Q: The target is Host cell division inhibitor Icd-like protein from Enterobacterales, or possibly one domain of it: MQDHITHPQGRNNYTWRFLAINRHDKNAKPCRLSIEAATEREARRILAPHFILSLAARLPLPEVRNA

The starting binder is a nanobody: EVQLVESGGGLVQPGGSLRLSCAASGFTSSVYLDSWVRQAPGKGLEWIGRIYSGGGTDYNPSLKSLVTISRDNSKNTLYLQMNSLRAEDTATYYCARNELTPENDEYYFGPRSAYWGQGTTVTVSS

The predicted pose of the binder on its target:
């Protein structure tokens, strides 16, 4: 039951996958992040203050699940 | 247990101002996005704006001149300041938080990680 509350004006969204290193942990190892957003810029605005990011993929949104 | 509790709603005269609060508790992620959304009687949901855990904001362009979103991190409380209120601003106002959550051996941010408050009602009437 996903709606468009976090995405103004009903824009199509994608899943953005990143390889990420936490900026605030000097011993951080790379991790994988997935984020739903309309654009890469929007995705980076959420994550970039906290992580160094390398884009890995843009994927269509996954199907909504119950449970 | 996570919880979002809106407060500050009530009756206000046209032209007035009102500040709504949304107190968050039980959340553990330092990476999150907070949003305000409203629903006027008989209407659909209308997105107002959002504030990122990193401090930036985005607003619905049609409301940007009338609203300001802020957050007090020491109180884990989100605010919506509304000015020059009109009858059409009568609505139930909701806050929501999306947070970065573990999912298998990676992390996820999206609608599946969203939590909603119960809403606070604002009535603008003379």
């Amino acid at each position: 039951m996903q709606d468009h509350i976090t995405h103004p004006q009903g824009r199509n969204n994608y899943t953005w996958r990143f390889l990420a290193i936490n900026r605030h942990d000097k011993n951080a190892k790379p991790c994988r992040l997935s984020i739903e957003a309309a654009t890469e810029r929007e995705a980076r605005r959420i994550l970039a203050p906290h992580f160094i990011l390398s884009l890995a993929a843009r994927l269509p949104l996954p199907e909504v699940r119950n449970a | 247990e996570v919880q979002l509790v809106e407060s500050g709603g009530g009756l206000v005269q046209p032209g007035g101002s009102l500040r709504l609060s949304c107190a968050a508790s039980g959340f553990t992620s330092s990476v999150y996005l907070d949003s305000w959304v409203r629903q006027a009687p008989g209407k659909g949901l209308e997105w107002i704006g959002r504030i990122y855990s990193g401090g930036g904001t985005d607003y619905n362009p049609s409301l940007k001149s009338l609203v300001t979103i802020s957050r007090d991190n020491s109180k884990n409380t989100l605010y919506l300041q509304m000015n020059s209120l009109r009858a059409e601003d009568t609505a139930t106002y909701y806050c929501a938080r999306n947070e970065l959550t573990p999912e298998n051996d990676e992390y996820y941010f999206g609608p599946r990680s969203a939590y909603w408050g119960q809403g606070t009602t604002v009535t603008v009437s003379s």

How does it sit on the target?

A: The prediction cannot place it with any confidence. All the structures and binding effects here are computed, not measured. Residues are numbered sequentially along each chain, not by an antibody scheme.

Q: The first trial is P111R in the binder's CDR3 loop, where Pro111 has no assignable contacts. What is the verdict?

A: Favourable; predicted binding rises greatly, and this becomes the running best. Arg111 forms a salt bridge and a backbone hydrogen bond with target Glu36, and rests against target Leu61. Charge pairing probably helps, as may removing proline, which restricts the backbone and lacks an amide hydrogen.

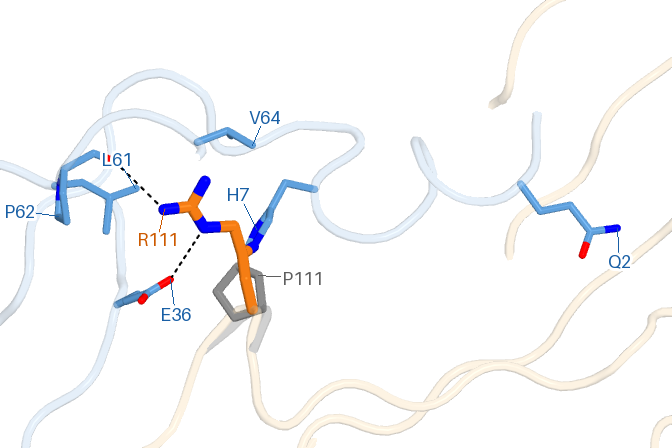
P111R, with the old side chain gray, the new one orange, and target residues, including Glu36 and Leu61, blue. These views use one predicted model apiece and draw its polar contacts as dashes; some don't hold up in repeat predictions, and the text doesn't count them.

Q: Binder Phe109, in CDR3, touches target Ile35 and Ile46 and pairs its backbone with those of Ser34 and Glu36. How would you categorise F109I?

A: Affinity-reducing in the prediction, so Phe109 stays. Isoleucine keeps the backbone bonds and Ile35 but loses Ile46. The pose shifts, and binder Asn98 meets target Ile5. The shorter side chain apparently cannot span from the target's strand to its helix.

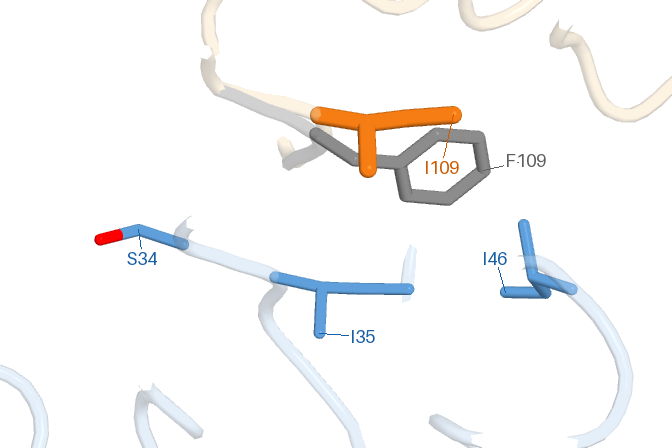
F109I, with target Ser34, Ile35 and Ile46.

Q: Binder Leu33, in CDR1, only grazes target Ile46. After L33H, which way does binding go?

A: It is predicted to stay about level, and the mutation is not kept. Histidine makes fuller contact with Ile46, and binder Arg111 settles against target Glu36. The cost of partly burying a polar ring may offset these gains.

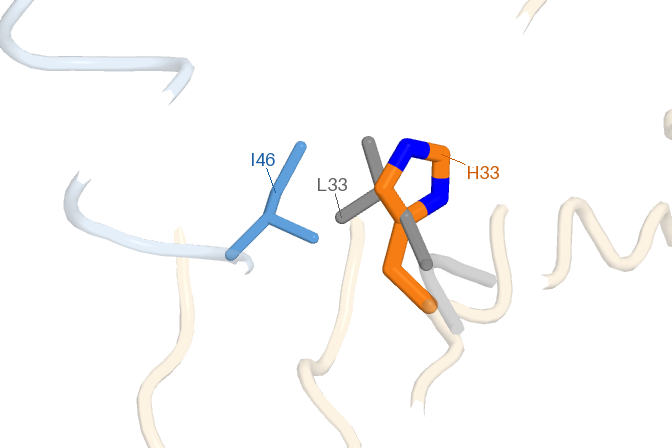
L33H, with target Ile46.

Q: Suppose V31W replaces the CDR1 valine that lies against target His50. What happens?

A: Binding would probably weaken sharply, so Val31 remains. The binder can no longer be placed reliably, which suggests too little room for tryptophan beside the target's helix.

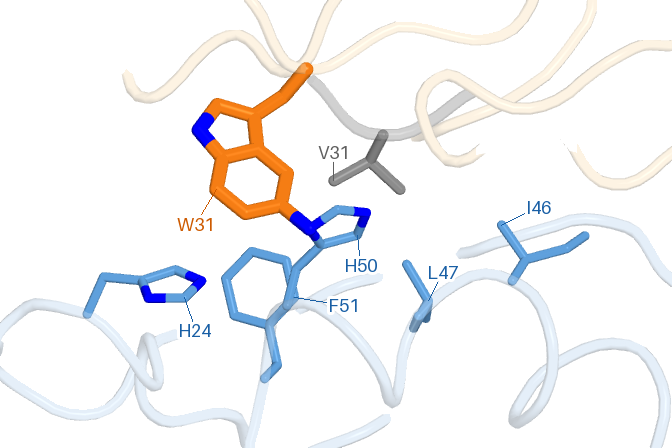
V31W, with target residues including Ile46, His50 and Phe51.

Q: Binder Asn104, in CDR3, has no lasting contact with the target. What is your verdict on N104G?

A: Neutral; computed binding is flat, and the running best stands. Glycine makes no steady contact either, so this side chain probably matters little to the interface.

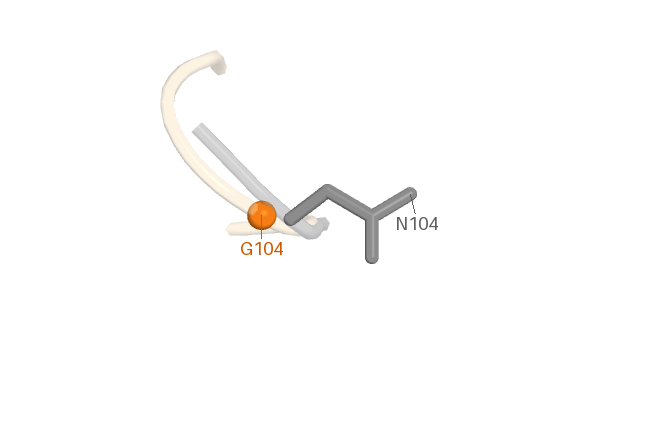
N104G, with no target residue near enough to draw.

Q: Where would you class L33V, another mutation of the binder leucine that skims target Ile46?

A: As affinity-enhancing in the model, and it joins P111R in the running best. Val33 sits more fully against Ile46. A compact, beta-branched hydrophobic side chain seems to fit this spot without histidine's polarity.

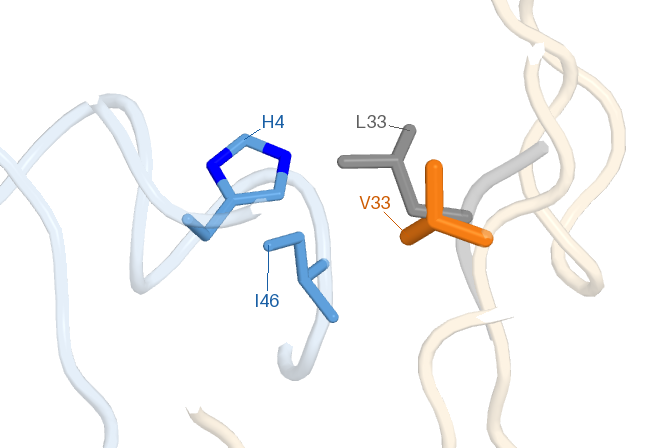
L33V, with target His4 and Ile46.

Q: With Val33 in place, binder Phe109 still touches target Ile35 and Ile46. Does F109I now move binding up or down?

A: Predicted binding goes far down, and Phe109 is retained. The backbone bonds and Ile35 contact survive, but Ile46 is lost again. Binder Tyr108 gains a contact with target Ser34, which apparently cannot compensate.

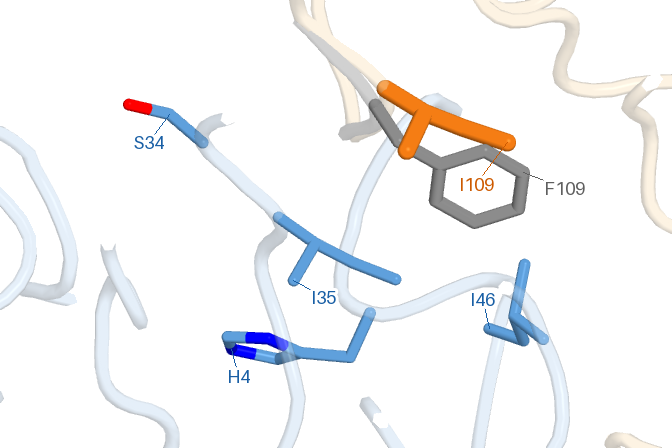
F109I in the Val33 design, with target His4, Ser34, Ile35 and Ile46.

Q: Binder Asn98, in CDR3, has no consistent target partner. What would N98D do?

A: It would likely weaken binding greatly, so it is dropped. Asp98 touches target Thr6. Binder Tyr108 gains target Ser34 but loses its hydrogen bond and packing with Glu36, and binder Arg111 loses its backbone bond to that glutamate. The new negative charge may unsettle CDR3 around Glu36.

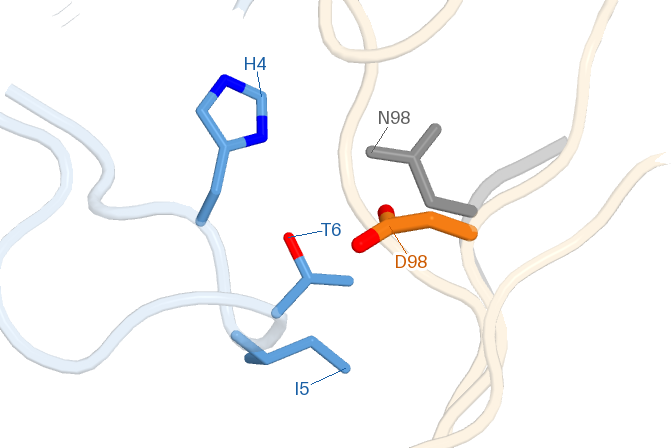
N98D, with target His4, Ile5 and Thr6.

Q: And what verdict does N98K get, at that same unengaged asparagine?

A: Neutral; modelled binding hardly moves, and Asn98 stays. Lysine finds no stable partner on the target. Its tolerance suggests that the trouble is specific to aspartate, perhaps its charge, and is not the loss of asparagine.

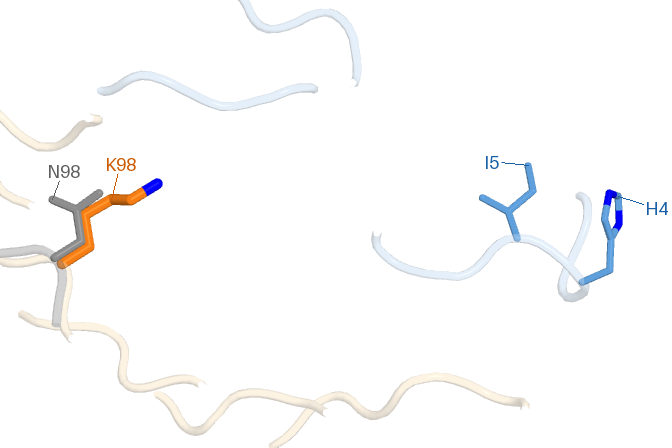
N98K, with target His4 and Ile5.

Q: Binder Tyr107, in CDR3, lies against target Cys31 and Leu33, with backbone-to-backbone hydrogen bonds to Arg32 and Ser34. Which category fits Y107P?

A: Strongly affinity-reducing, by prediction, so Tyr107 is kept. Proline holds on to target Leu33 and Ser34 but loses Cys31 and the bond to Arg32. CDR3 appears to pair with the target like an extra beta strand, a role that suits proline poorly because it cannot donate a backbone hydrogen bond.

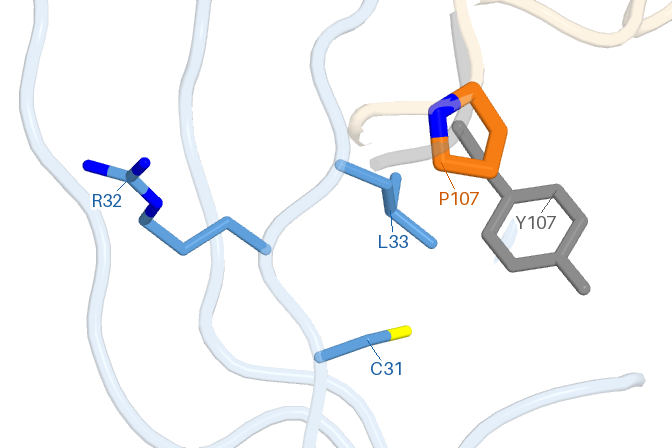
Y107P, with target Cys31, Arg32 and Leu33.

Q: Binder Ser30, in CDR1, just brushes target His50. Does binding change after S30T?

A: No, it is expected to stay roughly level, and Ser30 remains. Threonine's contact with His50 is just as marginal, so its extra methyl group seems to add nothing.

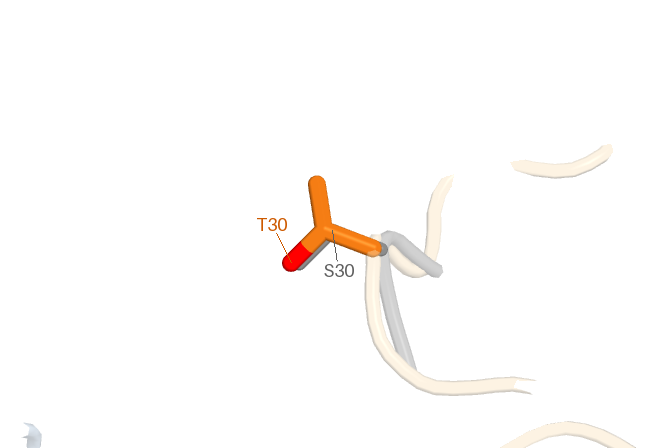
S30T, with no target residue close enough to show.

Q: Suppose R111I is introduced, where binder Arg111 has its salt bridge and backbone bond to target Glu36. What follows?

A: Binding would probably weaken, so Arg111 carries forward. Isoleucine keeps the backbone bond and touches Glu36 but cannot form the salt bridge. This suggests that arginine contributes through its charge, beyond simply replacing proline.

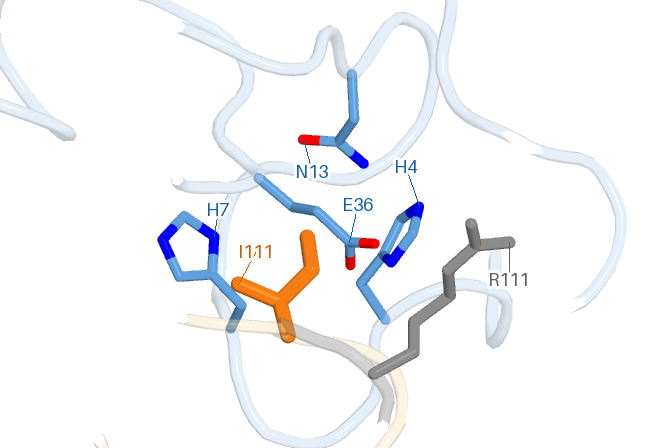
R111I, with the old binder overlaid on the new pose, and target His4, His7, Asn13 and Glu36.

Q: Binder Arg97, at the base of CDR3, makes no sustained target contact. How do you judge R97A?

A: Very unfavourable; computed binding falls steeply, and Arg97 stays. No dependable pose emerges. Target contacts do not explain this, though the arginine may support the loop's shape from within the nanobody.

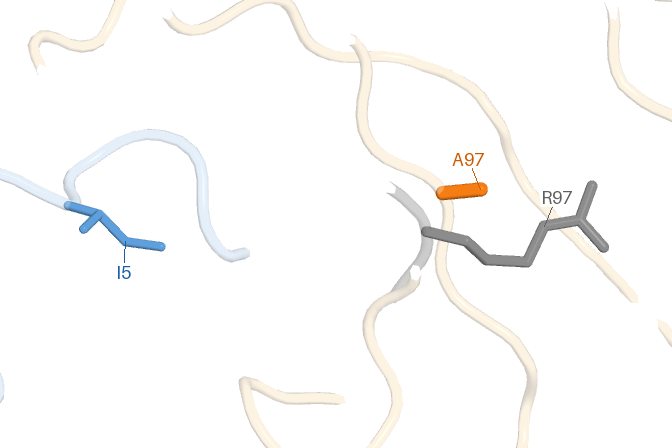
R97A, with target Ile5.

Q: Binder Val33 rests on target Ile46. How would you categorise V33W?

A: As heavily affinity-reducing in the prediction, leaving Val33 in place. Tryptophan still reaches Ile46, but the binder shifts position. Its bulk probably pushes the interface out of a better arrangement.

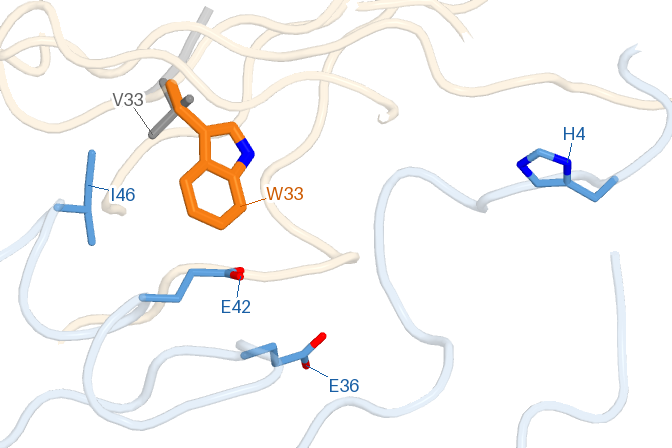
V33W, with target His4, Glu36, Glu42 and Ile46.

Q: V31F changes the binder valine that contacts target His50. Does binding rise, fall or hold?

A: It is predicted to fall a long way, so Val31 is retained. As with tryptophan there, the binder's placement becomes uncertain, strengthening the inference that large rings do not fit.

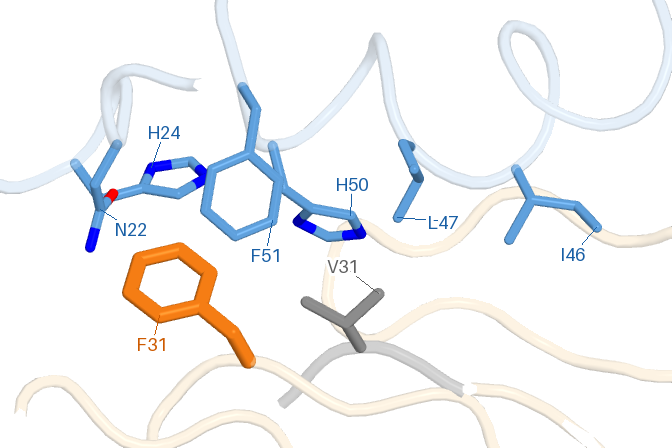
V31F, with target residues including Leu47, His50 and Phe51.

Q: What would happen with F109L, at the binder phenylalanine that bridges target Ile35 and Ile46?

A: Binding would likely weaken, and the running best is unchanged. Leucine preserves the backbone bonds and Ile35 contact but misses Ile46, while binder Arg50 picks up target Glu42. Both aliphatic replacements lose the same contact, so the ring's reach seems to matter.

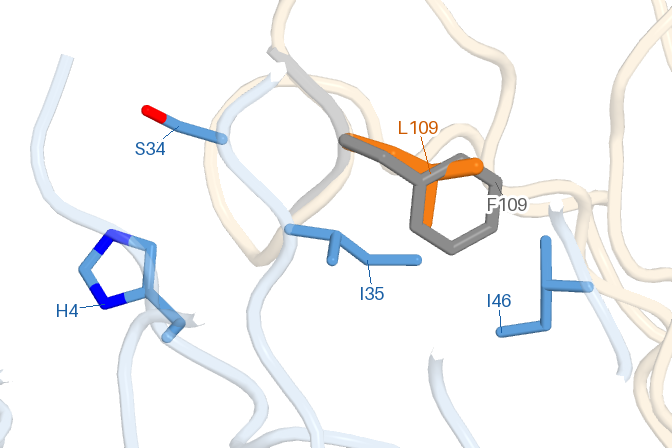
F109L, with target His4, Ser34, Ile35 and Ile46.

Q: Which design is best overall?

A: The one carrying P111R and L33V, which has a confidently modelled interface and far better predicted binding than the start: EVQLVESGGGLVQPGGSLRLSCAASGFTSSVYVDSWVRQAPGKGLEWIGRIYSGGGTDYNPSLKSLVTISRDNSKNTLYLQMNSLRAEDTATYYCARNELTPENDEYYFGRRSAYWGQGTTVTVSS

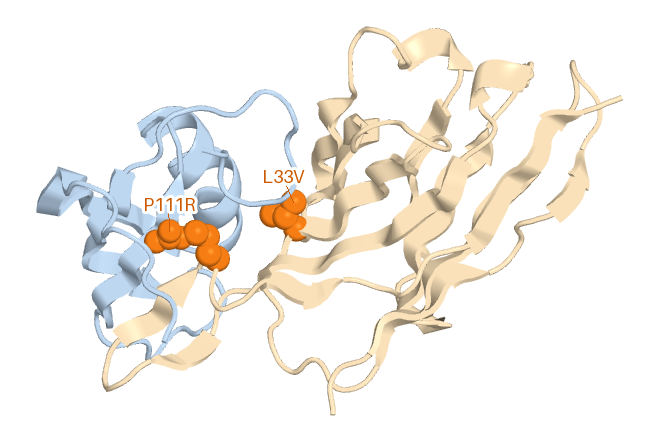
The final complex, with the target pale blue, the binder pale orange, and the side chains from L33V and P111R as orange spheres.

Q: What does this target want from a binder?

A: The predictions favour a CDR3 that runs along the target's strand, with binder Tyr107 and Phe109 bonding to the backbone of target Arg32, Ser34 and Glu36. They favour an aromatic ring at binder position 109 and a compact hydrophobic residue at 33, both touching target Ile46, and a small side chain such as Val31 against target His50.

A positive charge at binder position 111 suits target Glu36, which also hydrogen-bonds to binder Tyr108. Other modelled contacts go untested by mutation: binder Asp58 and Glu106 form salt bridges with target Arg45 and Arg17 respectively, binder Tyr52 leans on the helix, and binder Leu100 meets target Leu33, Leu47 and Phe51.

In the binder, the predictions argue against large aromatics at 31, tryptophan at 33, proline at 107, leucine or isoleucine at 109, and aspartate at 98. They also favour keeping Arg97, even though it has no steady contact with the target.